Swaps in a nanobody against an IS200-like transposase domain

Target, the transposase IS200-like domain-containing protein from Gammaproteobacteria (possibly one domain of it): MTQARSTQISLQDTAYYHCISRCVRRAFLCGEDAYSGKSFEHRRLWLVERMRLLSQVFAIDVCAYAIMSNHYHLVLHVDTATANSWSDEEVAQRWTTLYKAPLLVTRWLNGELKSKAETRKTLELIDDWRERLTGISWFMRNINEYVAREKIISDTHRFDALAISN
Starting nanobody, 117 residues, numbered sequentially along the chain: QVQLQESGGGLVQPGGSLRLSCAASGFTLSNYYMRWYRQAPGEEREFVAFIFNITGSANYADSVKGRFTISRDNGKNTLYLQMNSLKPEDTAVYFCVARNRRNEDSWGQGTQVTVSS

Every structure here is a computer prediction, and every effect is a score computed at the predicted binding interface, not a laboratory measurement.

1. What happens when the nanobody's Arg101, in CDR3, gives way to another positively charged residue, lysine, as R101K? Computed binding goes up, so Lys101 joins the parent sequence, the best design so far, on which the next mutant is built. Arg101 hydrogen bonds through its side chain to the backbone of the target's Ser85. Lys101 gives that up and rests against the target's Ser87 instead, while the binder's Ile54 loses its contact with the target's Arg94. On paper this looks like a loss, and the contacts do not explain the gain.

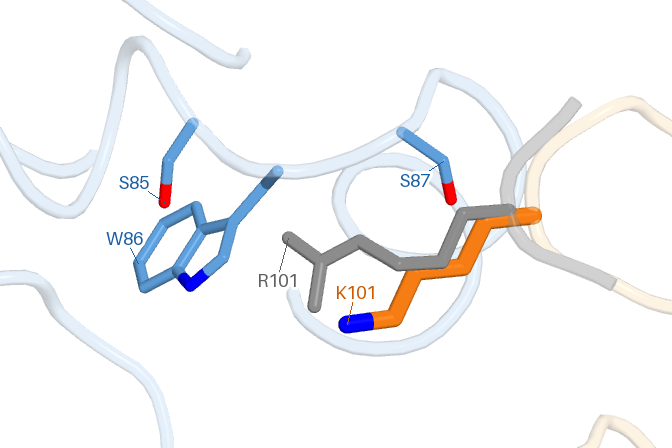
R101K, with the old side chain in gray, the new one in orange and the target's Ser85, Trp86 and Ser87 in blue. Dashes in these pictures mark polar contacts in a single prediction; some don't hold up in repeat predictions, and the text doesn't count them.

2. Can Tyr33 in CDR1 do without its hydroxyl while Phe52 in CDR2 trades its ring for a small polar side chain, as Y33F/F52N? Computed binding goes down, and the parent sequence stays as it was. Tyr33 hydrogen bonds to the target's Ser87 and Glu90 and lies over Glu89 and Glu90. Phe33 loses the hydrogen bonds but reaches Gln93. Asn52 gives up Phe52's contacts with Gln93 and Arg94, and its side chain hydrogen bonds to Thr97 and to the backbone of Gln93. Nearby, Phe50 lets go of Gln93 and Ile54 of Gln56. Perhaps the new hydrogen bonds do not repay the lost packing, but the two swaps cannot be separated here.

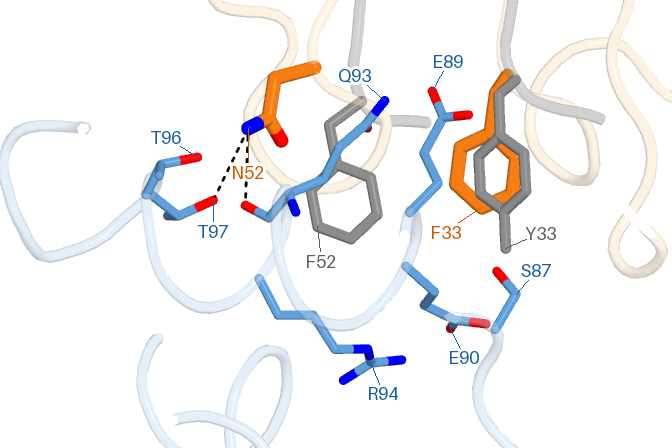
Y33F/F52N, with the target's Ser87, Glu89, Glu90, Gln93, Arg94, Thr96 and Thr97.

3. Asn53, in CDR2, makes no steady contact with the target. What if it becomes a large aromatic residue, as N53F? Down goes computed binding, and Asn53 stays. Yet Phe53 does find the target: it covers Glu90, Gln93 and Arg94, its backbone hydrogen bonds to Gln93, and Ile54 gains Arg94. The neighbors pay for it. Phe52 loses Arg94, Thr55 loses Thr97, and Arg99 loses its hydrogen bond to the backbone of Leu109. A fair inference is that the bulky ring costs more around it than it brings to this parent sequence.

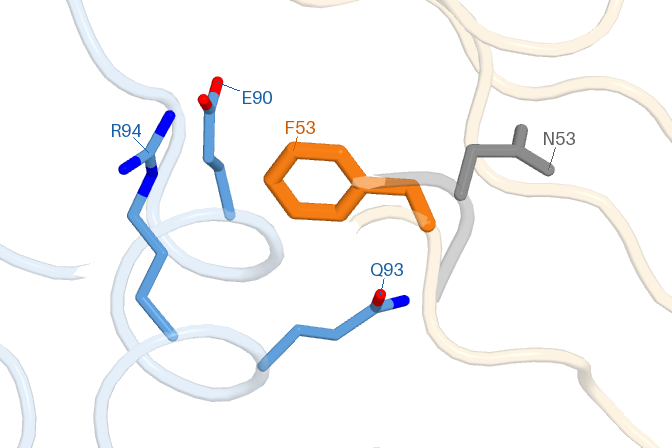
N53F, with the target's Glu90, Gln93 and Arg94.

4. How much more bulk can CDR2 hold? Take F50Y/F52W/S57Y, which adds a hydroxyl to one ring, enlarges another and turns a serine into a tyrosine. Computed binding goes far down, and none of the three is kept. In the parent sequence, Phe50 sits against the target's Gln93 and Leu109, Phe52 against Gln93 and Arg94, and Ser57 hydrogen bonds to Thr97. For the mutant, the prediction settles on no reliable placement, so there are no new contacts to read. Crowding is a plausible cause, though nothing here says which swap matters most.

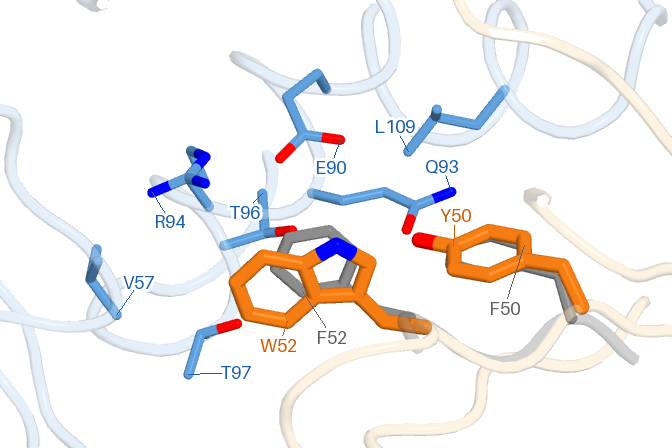
F50Y and F52W, with the target's Val57, Glu90, Gln93, Arg94, Thr96, Thr97 and Leu109.

5. Does phenylalanine at 53 fare differently if Thr55, two residues along in CDR2, becomes asparagine, as N53F/T55N? Computed binding goes down here too, and the parent sequence is unchanged. Phe53 again covers Glu90, Gln93 and Arg94, and Asn55 touches Thr97 just as Thr55 did. Phe52 gains Thr96 and Ile54 gains Val57, but Phe52 loses Arg94, Tyr33 loses its hydrogen bond to Ser87, and Arg99 again loses the one to the backbone of Leu109. Since N53F alone also goes down, the likely reading is that T55N does not make up for the disturbance around Phe53.

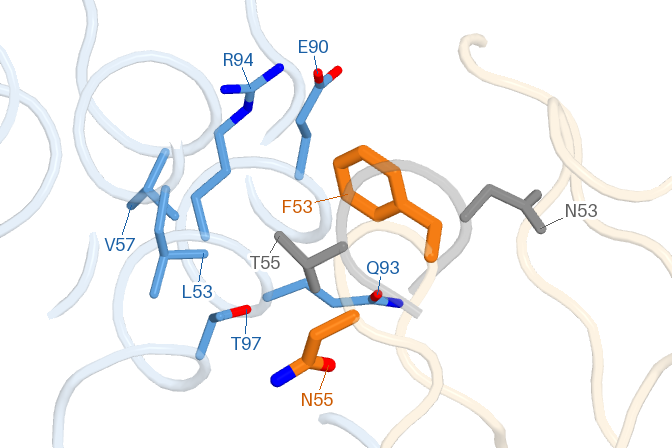
N53F/T55N, with the target's Leu53, Val57, Glu90, Gln93, Arg94 and Thr97.

6. And if phenylalanine at 53 comes with a short, uncharged residue in CDR3, as N53F/K101S? Computed binding goes far down, and both swaps are dropped. The parent sequence has Lys101 resting against the target's Ser87, while Asn53 touches nothing steadily. The mutant has no dependable predicted placement. On this same parent sequence, N53F alone goes down less steeply, so K101S probably adds harm of its own. Serine is shorter than lysine and carries no positive charge, which may be what is missed.

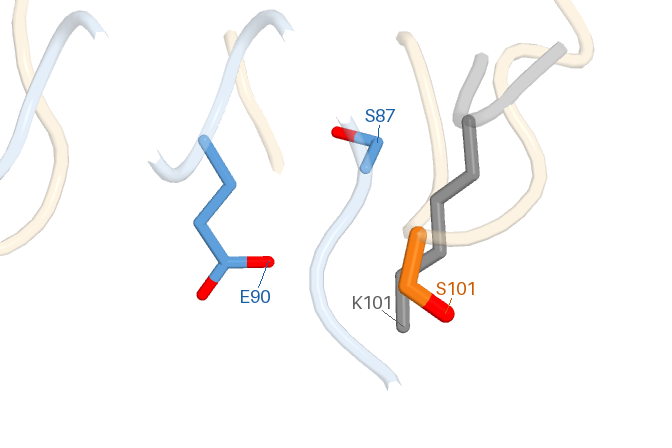
K101S, with the target's Ser87 and Glu90.

7. Tyr33 faces two acidic target residues, Glu89 and Glu90. Would a positive charge suit it better, as in T28A/Y33R, where Thr28 of CDR1 also becomes alanine? Computed binding goes far down, and Thr28 and Tyr33 remain. Thr28 has no steady contact to lose. Tyr33 has several: hydrogen bonds to Ser87 and Glu90, and its ring against both glutamates. The mutant's predicted placement is not reliable, so Arg33's own contacts cannot be read. The inference, with T28A also in play, is that opposite charge does not replace an aromatic ring at this spot.

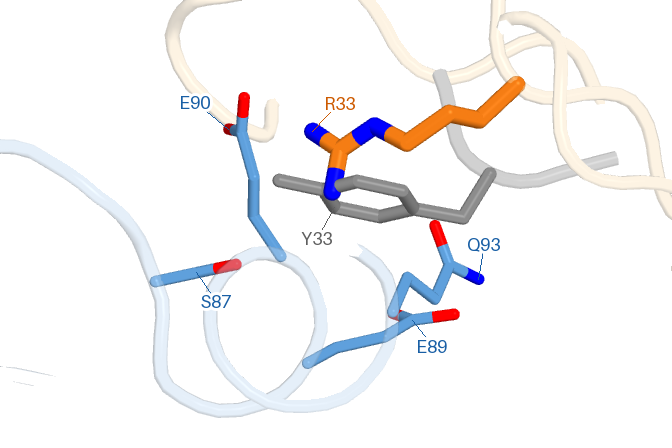
Y33R, with the target's Ser87, Glu89, Glu90 and Gln93.

8. What is left of CDR1's grip if two of its large side chains shrink together, as Y33G/R35S? Computed binding drops a long way, and the parent sequence keeps both residues. Tyr33 brings its ring and its hydrogen bonds to Ser87 and Glu90. Arg35 forms a salt bridge with the target's Glu89 and hydrogen bonds to the backbone of Leu109. Glycine has no side chain to offer and serine has no charge, so a loss of anchoring is the natural inference. The mutant has no trustworthy placement, and the two swaps share the blame.

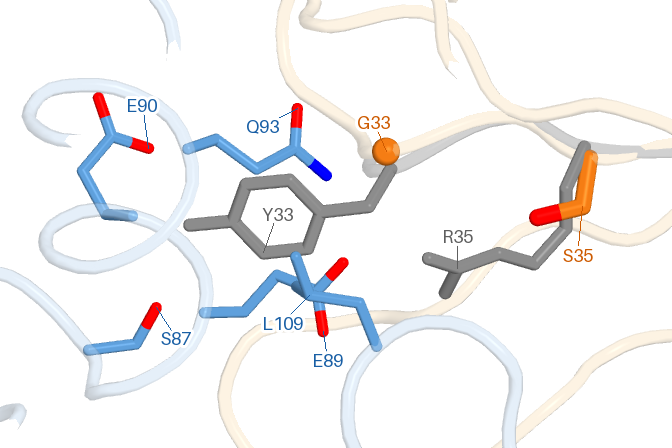
Y33G/R35S laid onto the earlier design's pose, with the target's Ser87, Glu89, Glu90, Gln93 and Leu109.

9. Suppose Tyr33 loses its hydroxyl, Phe50 becomes a smaller greasy residue and Thr55 becomes an aromatic one, as Y33F/F50L/T55H. What then? Computed binding goes up, and all three swaps enter the parent sequence. Phe33 loses the hydrogen bonds to Ser87 and Glu90 but keeps both glutamates covered and adds Gln93. Leu50 keeps Leu109 and gives up Gln93. His55 keeps Thr97 and adds Leu53. Ile54 gains Val57, and Asn53's backbone now hydrogen bonds to Gln93. On the other side, Phe52 loses Arg94 and Arg99 its hydrogen bond to the backbone of Leu109. The added packing may outweigh the lost hydrogen bonds, but no single swap can claim the gain.

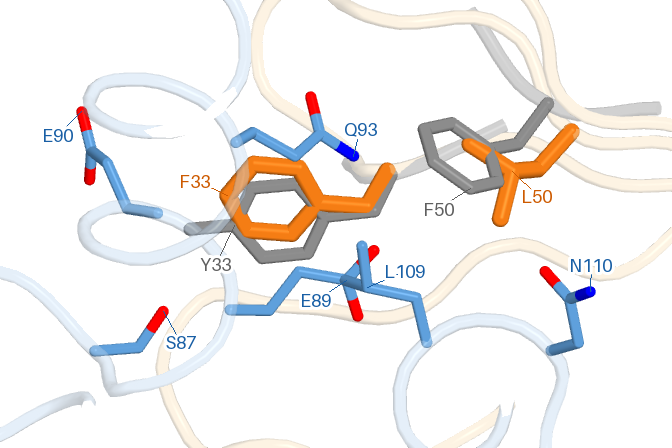
Y33F and F50L, with the target's Ser87, Glu89, Glu90, Gln93, Leu109 and Asn110.

10. Is the ring at position 33 needed, or would a small polar side chain serve, as F33N? Computed binding goes far down, and Phe33 stays. This mutant has one swap only, so the fall belongs to it. Phe33 lies against Glu89, Glu90 and Gln93, whereas Asn33 only grazes Glu89 and Gln93. The effect spreads: Leu50 loses Leu109, Asn53 loses its backbone hydrogen bond to Gln93, and Ile54 exchanges Val57 for Gln93. The likely reason is size, since asparagine is too small to cover what the ring covers.

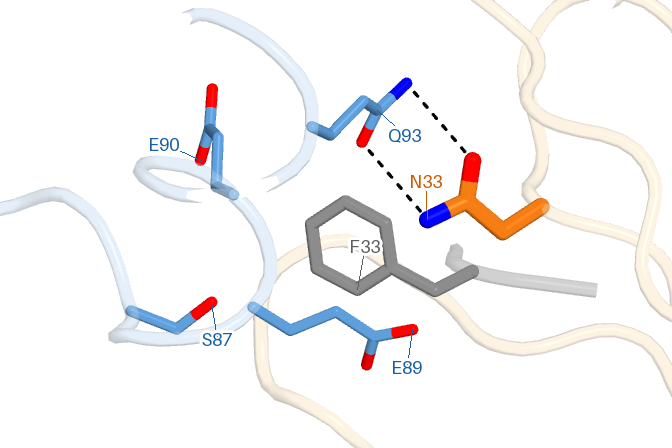
F33N, with the target's Ser87, Glu89, Glu90 and Gln93.

11. Lysine keeps arginine's positive charge, and histidine can still hydrogen bond. Are those stand-ins good enough in R35K/N59H, one swap in CDR1 and one in CDR2? Computed binding goes far down, and neither is kept. Arg35 holds the target's Glu89 by a salt bridge and the backbone of Leu109 by a hydrogen bond, while Asn59 hydrogen bonds to Asn110. The mutant settles into no reliable placement, so the contacts do not show which replacement fails. Lysine may be unable to do both of arginine's jobs, but that remains a guess.

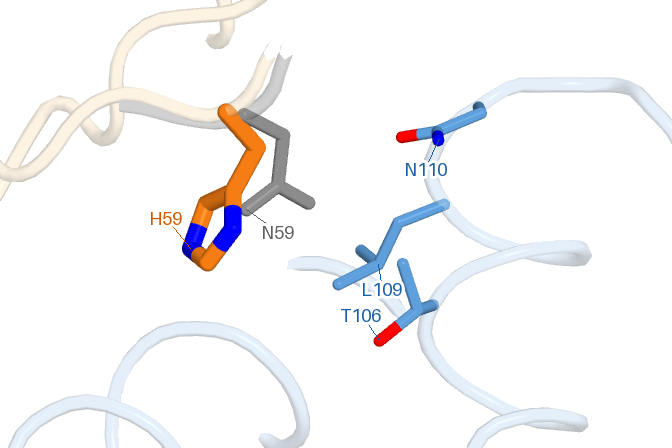
N59H laid onto the earlier design's pose, with the target's Thr106, Leu109 and Asn110.

12. What if Phe52 grows into tryptophan while Arg99, in CDR3, turns from positive to negative, as F52W/R99D? Computed binding falls far down, and the parent sequence keeps Phe52 and Arg99. Phe52 rests on Gln93 at this stage, and Arg99 forms a salt bridge with the target's Glu89. An aspartate at 99 would bring a negative charge toward a negative glutamate, so repulsion is a reasonable inference. The larger ring at 52 may hurt as well. The prediction gives no firm placement that would separate them.

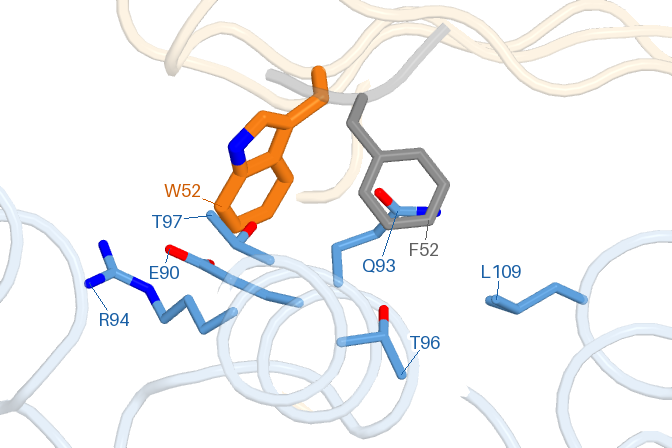
F52W, with the target's Glu90, Gln93, Arg94, Thr96, Thr97 and Leu109.

13. The parent sequence now has Phe33, Leu50 and His55 around Asn53. What does N53F do in this setting? Computed binding goes up, and Phe53 is carried forward. Asn53 meets Gln93 only through a backbone hydrogen bond. Phe53 keeps that bond and covers Glu90, Gln93 and Arg94. Lys101 now forms a salt bridge with Glu90, though it also sits near the like charge of Arg94. No contact is lost this time. That suggests why the same swap goes down earlier and up here: the changed neighbors seem to make room for the ring.

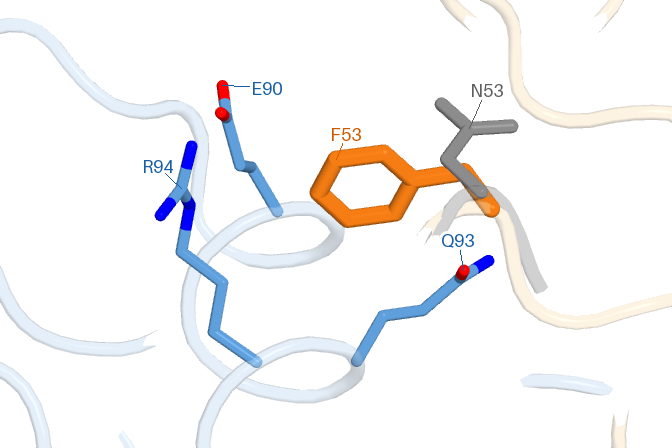
N53F, with the target's Glu90, Gln93 and Arg94.

14. With Lys101 now paired to Glu90, does it matter which positive residue does the pairing? Try K101R. Computed binding stays about level, and the parent sequence keeps Lys101. Arg101 does the same work: it lies against Glu90, forms the salt bridge and sits close to the like-charged Arg94. The one recorded difference is that His55 loses its contact with Thr97. The simplest inference is that the positive charge counts here more than the shape that carries it.

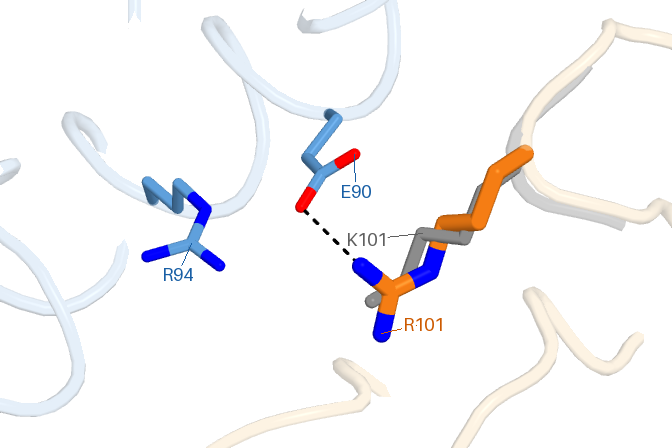
K101R, with the target's Glu90 and Arg94.

15. Can CDR2 take back a phenylalanine at 50 and hold a greasy isoleucine at 55, as L50F/H55I? Computed binding goes down, and Leu50 and His55 stay. Little changes in the contacts. Phe50 still meets Leu109, Ile55 still meets Thr97, and only Ile54's contact with Arg94 disappears. That one loss hardly explains the result, and the swaps are not tested apart.

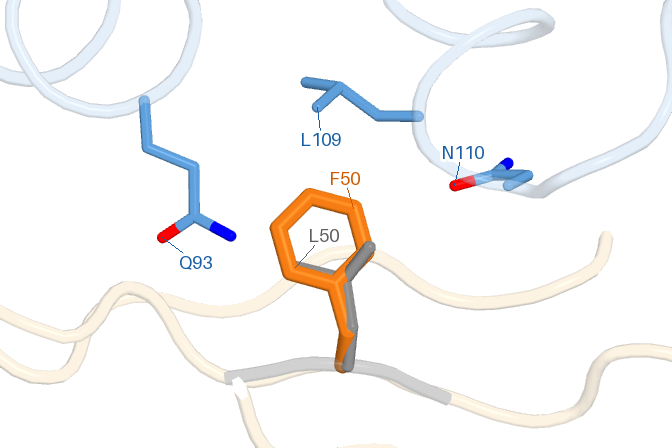
L50F, with the target's Gln93, Leu109 and Asn110.

16. What if two aromatic residues of CDR2 both become asparagine, as F52N/H55N? Computed binding goes up, and both asparagines join the parent sequence. Phe52 lies against Gln93 and Thr96. Asn52 lets that go, and its side chain hydrogen bonds to Thr97 and to the backbone of Gln93. Asn55 still touches Thr97, as His55 does, and adds a hydrogen bond to that residue's backbone. Polar side chains plausibly suit this polar stretch of helix. F52N goes down earlier in other company, so its value seems to depend on its neighbors.

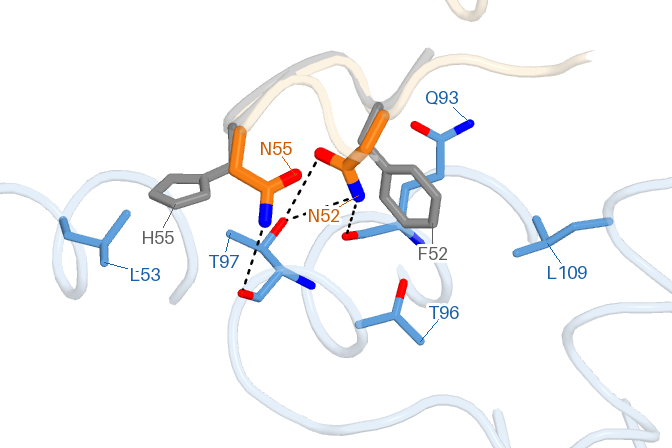
F52N/H55N, with the target's Leu53, Gln93, Thr96, Thr97 and Leu109.

17. Would a still smaller polar residue do at 52, with a negative charge at 101, as N52S/K101D? Computed binding goes far down, and Asn52 and Lys101 are kept. Ser52 only skims Gln93 and Thr97, without Asn52's hydrogen bonds. Asp101 loses the salt bridge with Glu90 and has just a slight touch on Ser87. Ile54 also loses Thr97, and Asn55 its hydrogen bond to the backbone there. A negative charge near Glu90 is probably unwelcome, though the serine may share in the damage.

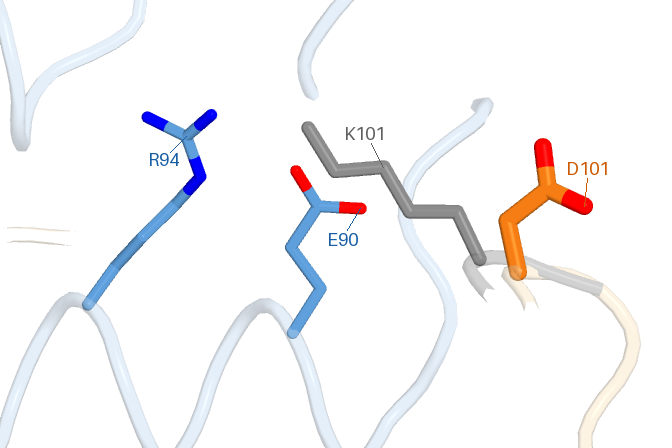
K101D, with the target's Glu90 and Arg94.

18. Last, can the tip of CDR2 be trimmed, with leucine for Phe53 and glycine for Ile54, as F53L/I54G? Computed binding goes far down, and the parent sequence stands. Phe53 covers Gln93 and Arg94 and hydrogen bonds to Gln93 through its backbone, while Ile54 rests against Val57, Arg94 and Thr97. In the mutant the nanobody sits differently on the target. Leu53 turns up against Val57 and Thr97, with a backbone hydrogen bond to Thr97, and Gly54 scarcely meets Thr97. Lost side-chain bulk may be what lets the pose shift, but the two swaps act together.

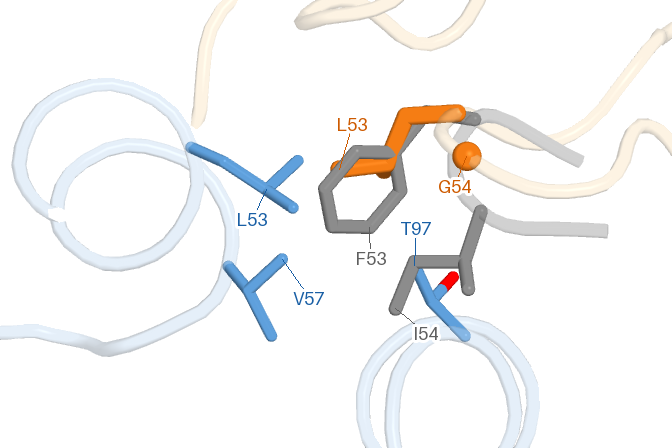
F53L/I54G, with the old binder laid onto the new pose and the target's Leu53, Val57 and Thr97.

The best design overall is therefore the one produced by F52N/H55N. Relative to the starting nanobody it carries Y33F/F50L/F52N/N53F/T55N/R101K, and its computed binding is far above the start, with a confidently predicted interface.

Final nanobody: QVQLQESGGGLVQPGGSLRLSCAASGFTLSNYFMRWYRQAPGEEREFVALINFINGSANYADSVKGRFTISRDNGKNTLYLQMNSLKPEDTAVYFCVARNKRNEDSWGQGTQVTVSS

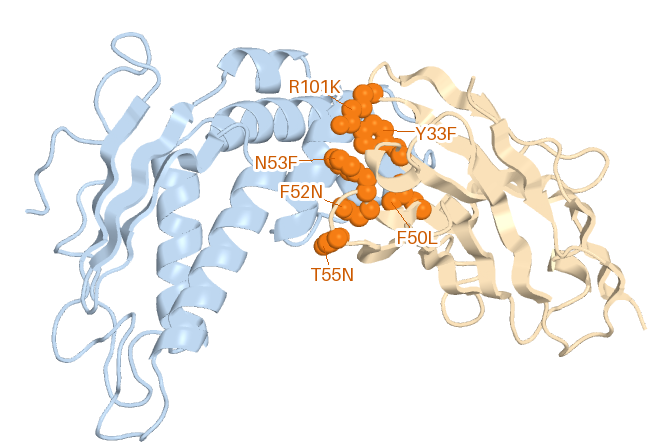
The whole final complex, with the target in pale blue, the binder in pale orange and the side chains that differ from the start as orange spheres.

So what does this target want from a binder? The predictions favor an aromatic residue at 33, lying over the target's Glu89, Glu90 and Gln93. Tyrosine and phenylalanine both serve, asparagine alone fails badly, and arginine and glycine fail in company. Positive charge is favored around the two glutamates. Arg35 and Arg99 pair with Glu89, and the mutants that replace them fall far, though always with a second swap present. At 101, lysine and arginine score alike once Glu90 is within reach, while serine and aspartate accompany steep falls.

CDR2 works as a group along the target's helix. The final design has Leu50 against Leu109, Asn52 and Asn55 hydrogen bonding around Gln93 and Thr97, Phe53 over Gln93 and Arg94, and Ile54 against Val57, Arg94 and Thr97. Asn59 hydrogen bonds to Asn110, and Phe47, never varied, rests on that same residue. Phe53 and Asn52 both depend on context, since each appears in mutants that go down and in mutants that go up. They are best judged together with their neighbors.

What the predictions advise against is negative charge at 99 or 101, loss of the ring at 33, and, less certainly, tryptophan at 52 or a trimmed tip at 53 and 54, since those were tried only in combination.